User: What chemical problem does this site on the Lautropia flagellar brake protein pose for a binder?

Expert: It mixes exposed aromatic and aliphatic side chains, spread over strands and loops, with an arginine-rich helix. A binder has to cover the nonpolar surface while accommodating the charges beside it. All structures and outcomes here are computed predictions, not assay measurements.

User: We have an 81-residue, three-helix minibinder, and each step modifies the best design so far.

Target: MNMPSPSTGTHHGRVPGFLPMSLADGLDQFRVTGTMAVRAMLRELQNAREHVVLYSADDDALHLVTRIEGLEAQDFRLTMAGSEADIEALMEAGPLTLVGMTGAVKIQLTVSALSLRDDGHNSQLIAAIPDHGWRIQRRDAFRVTPPEGDGATVVVRMPQQKEARGRLHDLSAGGLCFYWQASQGALQVGQTLPHSRIERVRAPALPCDLKIIRIGAPDGNGEQLVSCRFEALPEAIARRVQVYVMDVERRVRAVRND

Starting binder: MTKEQRLIKFMNKAVSIARKYDKLVRGTDDPGERDRLLDEQLDEQMELLEEVARAFAGMGSEEEAEEFAKFQLFLVAQVAS

Folding the sequences together gives this model.
């Protein structure tokens, strides 16, 4: 049985997904200053069509999932969502925290207040664009080890159009780790492996481009672990990878809990 | 209920689970206890995923499959750090 293997021991700055990061978590190191820089971060979230979460500083149980609907000169709009009671509570609360994710980046803002604006057809939630925020580079992603029955294998293209294979050790939304027989050829940290794919015995392949970020020492059998991040996966492929990650976890937990 | 409202309802629930376990994890310095709490969080989130899958049962329409995939992506973000 392969246990999930986080790539690090302590997850410094570990704050799950959409939860606010605090100064004690190391937030200050990610500060971005300037309304134009904040506007650019909001545009990233809008363009990605990502959900964001609003949190009340006054009420640990109050939050609201919404989206960036639009940007104006000094304000941004949020999709009208959630119950009237929650919206009223958020409008009456003190400063709010907005958190969103795009790719491996977490964006956090302090929003001074929400208001409603009626445009004749719909009510909209409006907030002023802050003059600073935080752009947090996530270090670790949730990793899974596929069961042997999946036959999960990384196929890479070496120079001169040669294909080489290594069984998959683990997979996350942001990258993978695979076993490499050193006799197949030398790999180097920083090397890009374009036109790679993840193959599985009963599923379509997942095409990907990889960049090597770490290579372990060869073991007694000449195998080494090669850690990679994905290069700019197309959105459709990224979704399929994440679905596979969650499917593996579901299956592994079902076996473990039996 | 609109499909967006349905999705947001489940996403709010996923956030609630994440907030619960963040508080518990911050309450201990023991790495073994943190690992156990992460496992518990994943169990609850997998139960939520199964509930969402049942709510979108049939997955015959492309819209329902897309909504389920969006929820899966949101859920992965909740457990990644």
């Amino acid at each position: 049985m392969n246990m999930p293997s986080p790539s690090t021991g302590t997850h410094h700055g570990r704050v799950p997904g959409f939860l606010p990061m605090s100064l004690a978590d190391g937030l200050d190191q990610f500060r971005v200053t300037g309304t134009m820089a904040v506007r650019a971060m909001l545009r990233e979230l809008q363009n990605a069509r990502e959900h964001v979460v609003l949190y009340s500083a006054d009420d640990d149980a109050l939050h609201l999932v919404t989206r960036i609907e639009g940007l104006e000169a000094q304000d941004f709009r949020l999709t009208m969502a959630g119950s009237e009671a929650d919206i009223e509570a958020l409008m009456e609360a003190g400063p709010l925290t907005l958190v969103g994710m795009t790719g491996a980046v977490k964006i956090q803002l302090t929003v001074s207040a929400l208001s409603l604006r009626d445009d004749g057809h719909n009510s909209q939630l409006i907030a002023a664009i802050p003059d600073h925020g935080w752009r947090i580079q996530r270090r670790d992603a949730f990793r899974v080890t596929p069961p042997e029955g999946d036959g999960a294998t990384v196929v890479v293209r070496m120079p001169q159009q040669k294909e080489a294979r290594g069984r998959l050790h683990d997979l996350s939304a942001g990258g993978l780790c695979f076993y490499w027989q050193a006799s197949q050829g030398a790999l180097q940290v920083g090397q890009t492996l374009p036109h790679s794919r993840i193959e599985r015995v009963r599923a379509p392949a997942l095409p990907c481009d990889l960049k090597i970020i770490r290579i372990g020492a060869p073991d007694g059998n000449g195998e080494q672990l090669v850690s990679c991040r994905f290069e700019a996966l197309p959105e459709a492929i990224a979704r399929r990878v994440q679905v596979y990650v969650m499917d593996v976890e579901r299956r592994v937990r079902a076996v473990r809990n039996d | 209920m609109t499909k967006e409202q349905r999705l947001i309802k489940f996403m709010n629930k996923a956030v609630s689970i994440a907030r619960k376990y963040d508080k518990l994890v911050r309450g201990t310095d023991d790495p073994g206890e943190r690992d156990r709490l992460l496992d518990e969080q994943l169990d609850e989130q997998m139960e939520l995923l199964e509930e969402v899958a049942r709510a979108f049962a049939g997955m015959g329409s492309e819209e329902e499959a897309e909504e389920f995939a969006k929820f899966q992506l949101f859920l992965v973000a909740q457990v990644a750090s």

What happens with Val52→Ala/Leu73→Gln in the binder?

Expert: Predicted affinity increases, and both substitutions are kept. Position 52, in helix 2, has no lasting target contact with either side chain. In helix 3, Leu73 lies against the target's Arg239 and Gln242, while Gln73 rests on Gln242 alone. An amide plausibly suits these polar neighbours, but this step cannot apportion the credit.

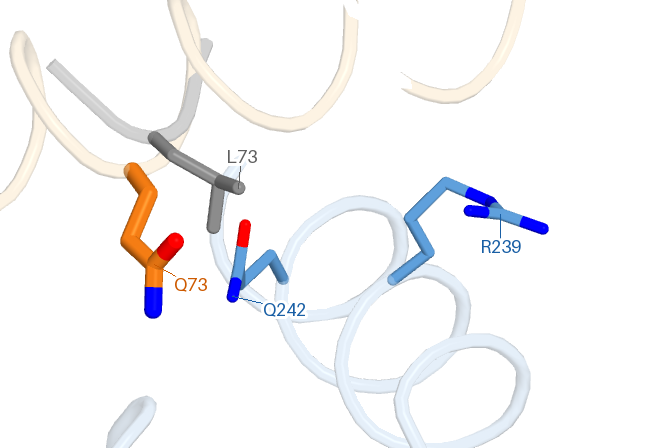
Leu73→Gln beside target Arg239 and Gln242, with the old side chain gray, the new one orange and target residues blue. Throughout, dashed lines are the polar contacts of just the one model drawn; the text counts only contacts that most of the models share.

User: What does Ala69→Thr do in helix 3?

Expert: Computed binding holds level, so alanine stays. Ala69 sits against the target's Arg239, whereas threonine only grazes Glu235 and Gln242. Binder Phe68 picks up Arg239, and contacts appear along helix 2, with no net benefit.

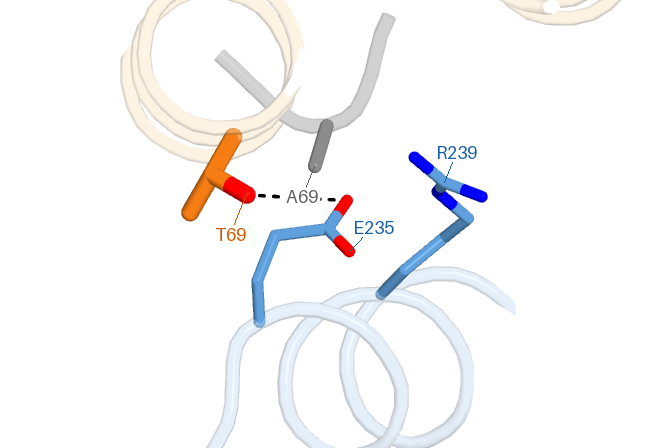
Ala69→Thr with target Glu235 and Arg239.

User: How about Arg26→Phe/Glu50→Asp?

Expert: The modelled interface deteriorates, and the pair is dropped. Arg26, in helix 1, trades its salt bridge to the target's Asp25 for a phenyl ring against Thr10. In helix 2, the shorter Asp50 loses glutamate's faint contact with target Arg250. The missing salt bridge is a likely cost, though neither substitution is tested alone.

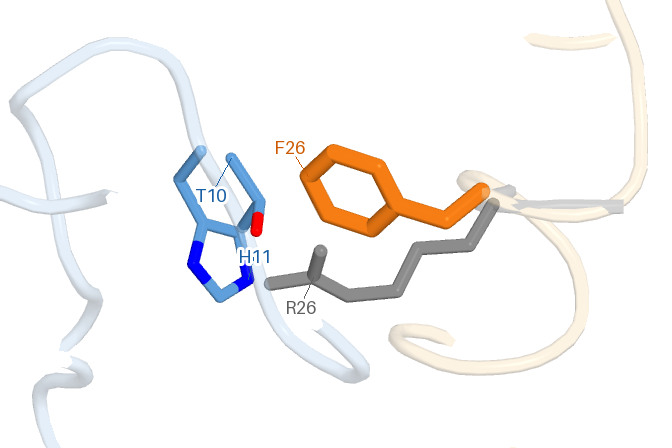
Arg26→Phe near target Thr10 and His11, with the old binder laid onto the new pose.

User: What comes of Val15→Ser/Phe74→Trp?

Expert: Predicted affinity decreases sharply, so neither is adopted. Val15, in helix 1, nestles among the target's Val53, Tyr55 and His63; serine touches only His63. In helix 3, Trp74 retains phenylalanine's contact with target Phe18 and adds His51, Val53 and Val65. Binder Arg19 also loses two hydrogen bonds. Serine may leave nonpolar surface uncovered, or the indole may crowd helix 1.

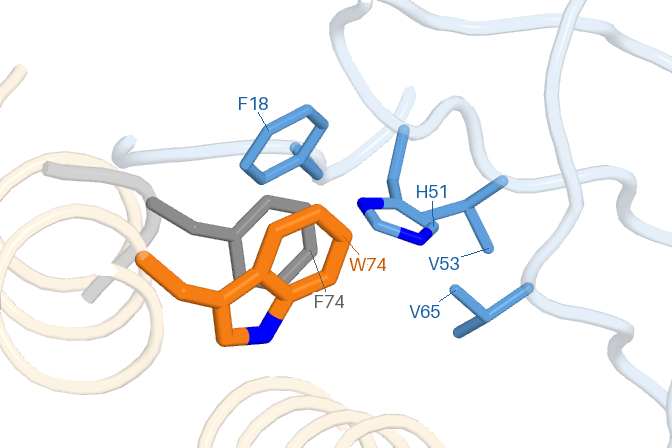
Phe74→Trp with target Phe18, His51, Val53 and Val65.

User: What is the effect of Glu4→Leu, early in helix 1?

Expert: Computed binding is essentially unchanged, and Glu4 remains. Leucine gives up a hydrogen bond to the target's His51 and a salt bridge to Arg67. Binder Glu67, however, now pairs with target Arg49 and Arg67, which may compensate.

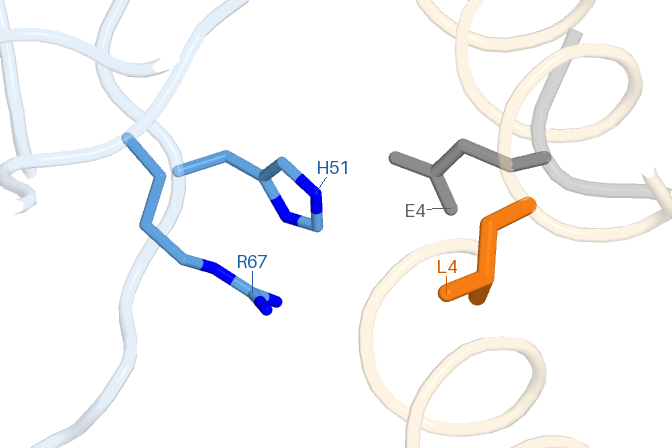
Glu4→Leu with target His51 and Arg67.

User: What about Met46→Asn in helix 2?

Expert: The modelled interface is about as good as before, and methionine is retained. Met46 leans on the target's Met246, while the shorter, polar asparagine finds no regular partner. That nonpolar contact apparently contributes little in this design.

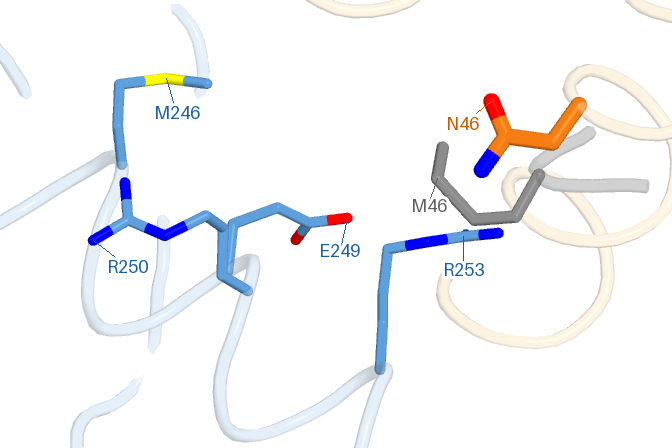
Met46→Asn with target Met246, Glu249, Arg250 and Arg253.

User: How does Arg19→Glu fare in helix 1?

Expert: It is expected to reduce affinity and is rejected. Arg19 lies along the target's Tyr55, Asp60 and His63, hydrogen-bonding to His63 and to the backbone of Asp60 and Leu62. Glutamate keeps only the Tyr55 contact and the His63 bond. It cannot donate to backbone carbonyls, and its charge is probably unwelcome near Asp60.

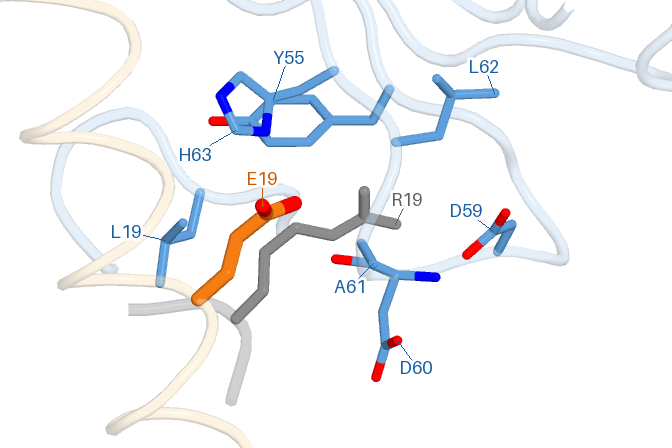
Arg19→Glu with target Tyr55, Asp60, Leu62 and His63.

User: What does Ser81→Asn do at the C-terminus?

Expert: Predicted affinity stays about the same, so serine stays too. Ser81 skims the target loop from Arg14 to Gly17, and asparagine settles against Val15 within it. A chain end is often mobile, which could make that contact worth little.

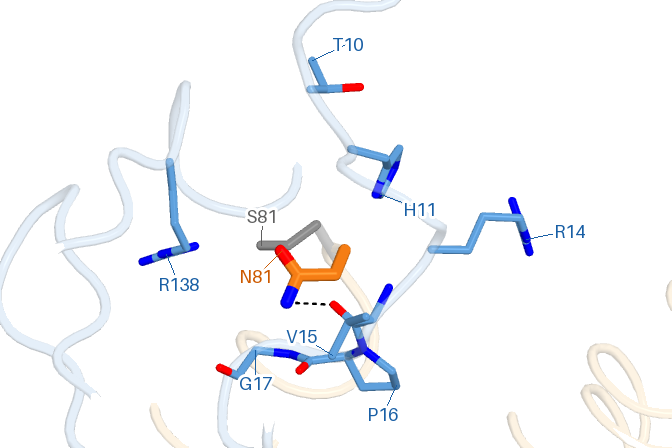
Ser81→Asn beside the target loop from Arg14 to Gly17.

User: What follows from Ala77→His in helix 3?

Expert: Computed binding goes up, and His77 joins the best design so far. Like alanine, it touches the target's Phe18, but it also reaches Met101 and makes a backbone-to-backbone hydrogen bond with Gly17. Binder Met46 and Leu49 gain contacts with the arginine-rich helix. The ring may fill spare room, although the backbone bond needs no histidine: the starting design has it too.

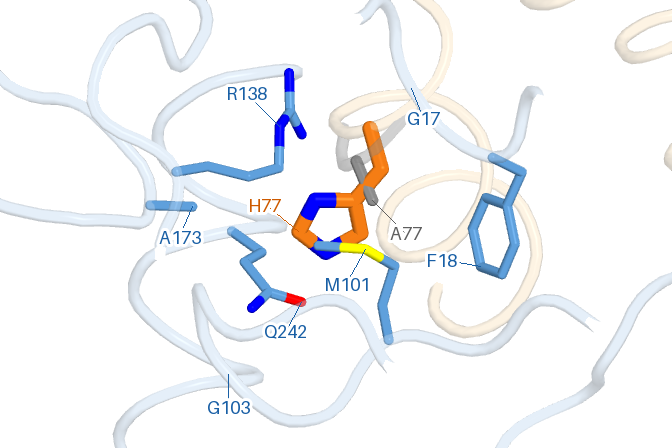
Ala77→His with target Gly17, Phe18 and Met101.

User: What about its neighbour, with Gln78→Asp?

Expert: The modelled interface deteriorates, so aspartate is discarded. Gln78 rests on the target's Phe18; Asp78 meets Phe142 instead, and the binder shifts, breaking the salt bridge from its Asp43 to target Arg253. A carboxylate is costly to strip of water, and probably fits poorly against aromatic rings.

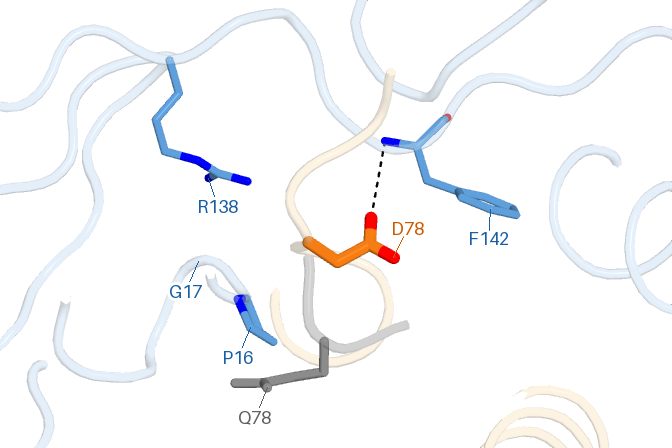
Gln78→Asp with target Gly17, Arg138 and Phe142, the old binder laid onto the new pose.

User: What about Gln78→Leu?

Expert: This substitution is expected to enhance affinity, and it is carried forward. The partner is still the target's Phe18, now met by a hydrocarbon side chain, which likely covers the ring without burying a polar group. Helix 1 also gains contacts, including a hydrogen bond from Ser16 to target His63.

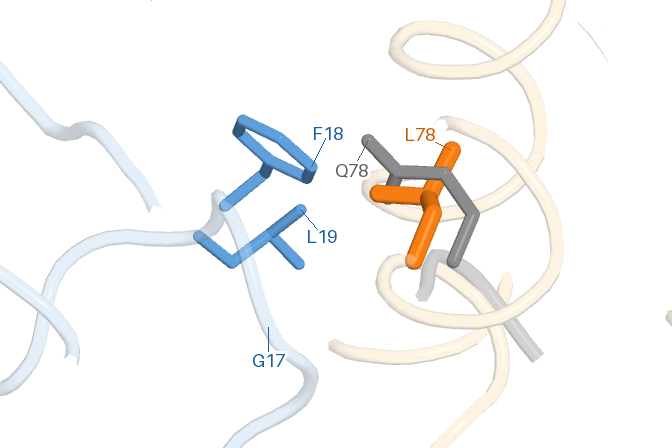
Gln78→Leu with target Gly17, Phe18 and Leu19.

User: Does Lys70→Ser in helix 3 change anything?

Expert: Computed binding barely moves, and lysine is kept. Lys70 has no persistent target contact, while serine hydrogen-bonds to the target's Arg239. Such a bond may simply replace one that each partner would make with water.

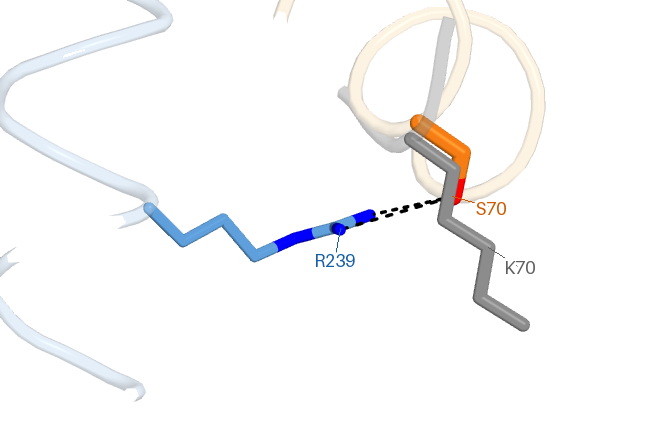
Lys70→Ser with target Arg239.

User: What happens with Leu7→Ala in helix 1?

Expert: Predicted affinity is much the same, so Leu7 stays. Leucine only brushes the target's His51, and alanine makes no stable contact. A few contacts lapse elsewhere, including binder Glu4's hydrogen bond to His51, but position 7 appears peripheral.

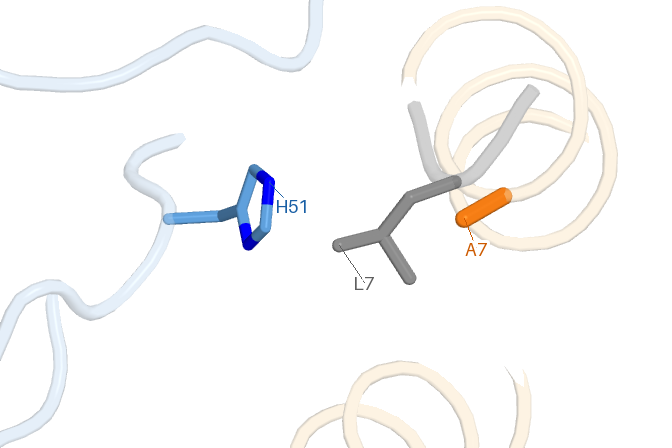
Leu7→Ala with target His51.

User: How does Ala18→Glu/Phe68→Ser turn out?

Expert: Computed binding goes down, and both are set aside. In helix 1, Ala18 touches the target's Leu19; glutamate adds Pro16 and salt bridges to Arg250 and Arg253. In helix 3, Ser68 loses phenylalanine's contact with Arg250. The binder repositions, and its Arg26 and Asp39 lose their bridges to Asp25 and Arg253. The new ion pairs may come at the expense of old ones, but the lost ring could matter as well.

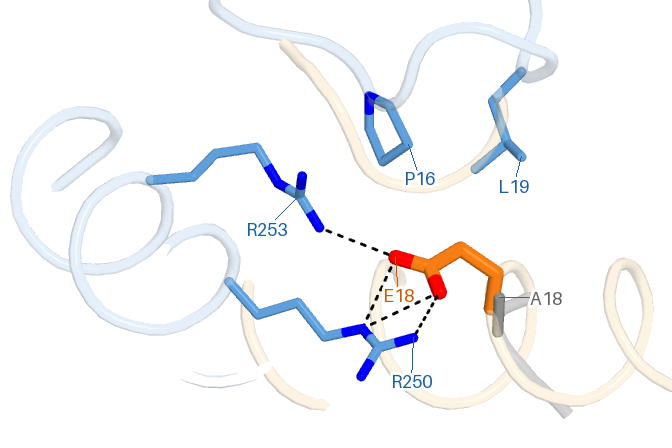
Ala18→Glu with target Pro16, Leu19, Arg250 and Arg253, the old binder laid onto the new pose.

User: What if Gln73→Leu restores the starting residue?

Expert: Predicted affinity decreases, so glutamine remains. In the best design so far, Gln73 lies against the target's Arg239 and Gln242 and hydrogen-bonds to both. Leucine can only rest on Gln242, and binder Gln72 loses its bond to target Asp247. This isolates position 73 and suggests that the amide also helped in the first step.

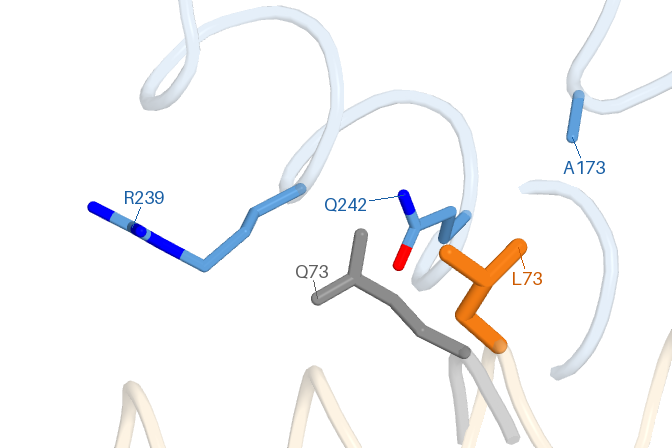
Gln73→Leu with target Arg239 and Gln242.

User: What do Val15→Phe/Arg19→Gln do together in helix 1?

Expert: The modelled interface deteriorates severely, and neither is kept. Phe15 still touches the target's Val53 and His63, but exchanges Tyr55 for Phe18 and Leu19. Of arginine's whole network, Gln19 preserves just the hydrogen bond to the Asp60 backbone. The ring may be too bulky and the amide too short, though their effects cannot be separated.

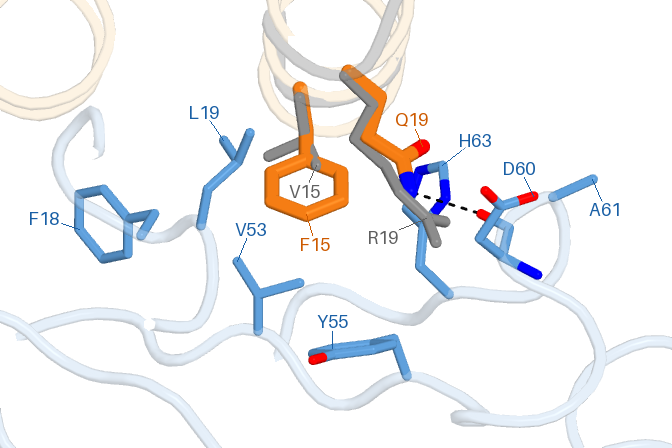
Val15→Phe/Arg19→Gln with target Phe18, Val53, Tyr55, Asp60 and His63.

User: What is the result of Leu78→Lys?

Expert: Computed binding goes down steeply, so leucine stays. Lysine also touches the target's Phe18 and adds a backbone hydrogen bond to Gly17, but the binder moves and several helix 1 contacts disappear. With leucine ahead of glutamine, and both charged residues unfavorable, this spot seems to prefer a nonpolar group.

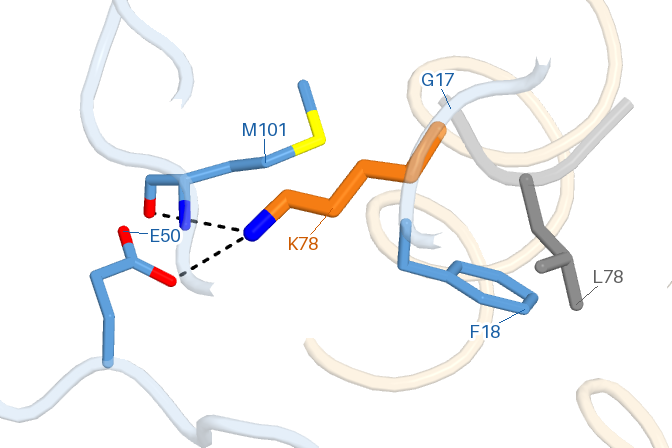
Leu78→Lys with target Gly17, Phe18 and Met101, the old binder laid onto the new pose.

User: What does Val79→Pro do at the end of helix 3?

Expert: It is expected to reduce affinity greatly and is not adopted. Val79 sits on the target's Phe142, whereas proline merely grazes Gly17. The binder is displaced, and its Asp39 loses a salt bridge to target Arg256. Proline lacks a backbone NH, so it may distort the helix end besides giving up the aromatic contact.

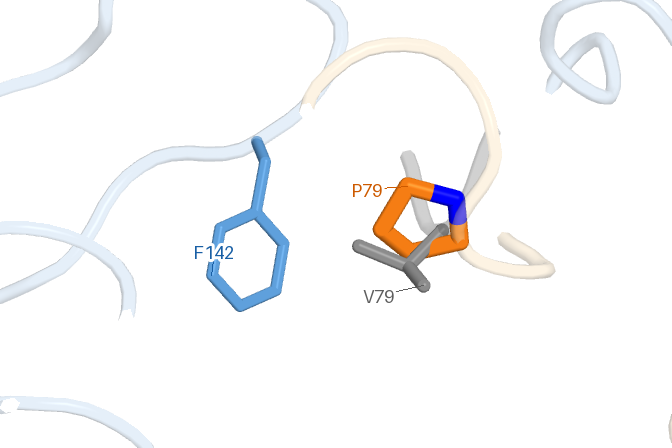
Val79→Pro with target Phe142.

User: Which design comes out best overall?

Expert: The one carrying Val52→Ala/Leu73→Gln/Ala77→His/Gln78→Leu. Its predicted binding is far better than that of the starting design, and its interface is modelled with confidence.

Final binder: MTKEQRLIKFMNKAVSIARKYDKLVRGTDDPGERDRLLDEQLDEQMELLEEAARAFAGMGSEEEAEEFAKFQQFLVHLVAS

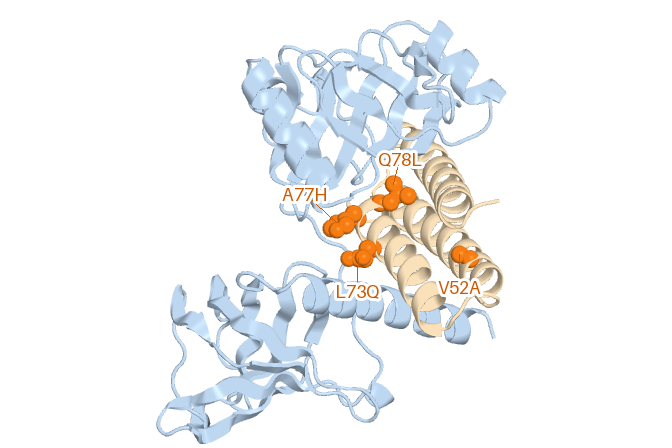
The final complex, target pale blue and binder pale orange, with side chains that differ from the start as orange spheres.

User: So what does this target want from a binder?

Expert: The predictions favor close coverage of its aromatic loop residues by the end of helix 3: nonpolar Leu78 and the His77 ring against target Phe18, and Val79 against Phe142. Nearby, position 73 does better with an amide that can hydrogen-bond to target Arg239 and Gln242.

On helix 1, they favor the long, positive Arg19 reaching the target's Asp60 backbone and His63. Compact, nonpolar Val15 also looks well matched to the strand surface, though it is only ever replaced in paired substitutions. Helix 2 offers Asp39 and Asp43 to target Arg253, a pairing seen in the model but not directly tested. Binder positions 4, 7, 46, 69, 70 and 81 each tolerate the one replacement tried.

The predictions argue against charge at 78, proline at 79, glutamate at 19 and leucine at 73. They also give little reason to chase extra hydrogen bonds or salt bridges, especially where the established contacts give way to make room.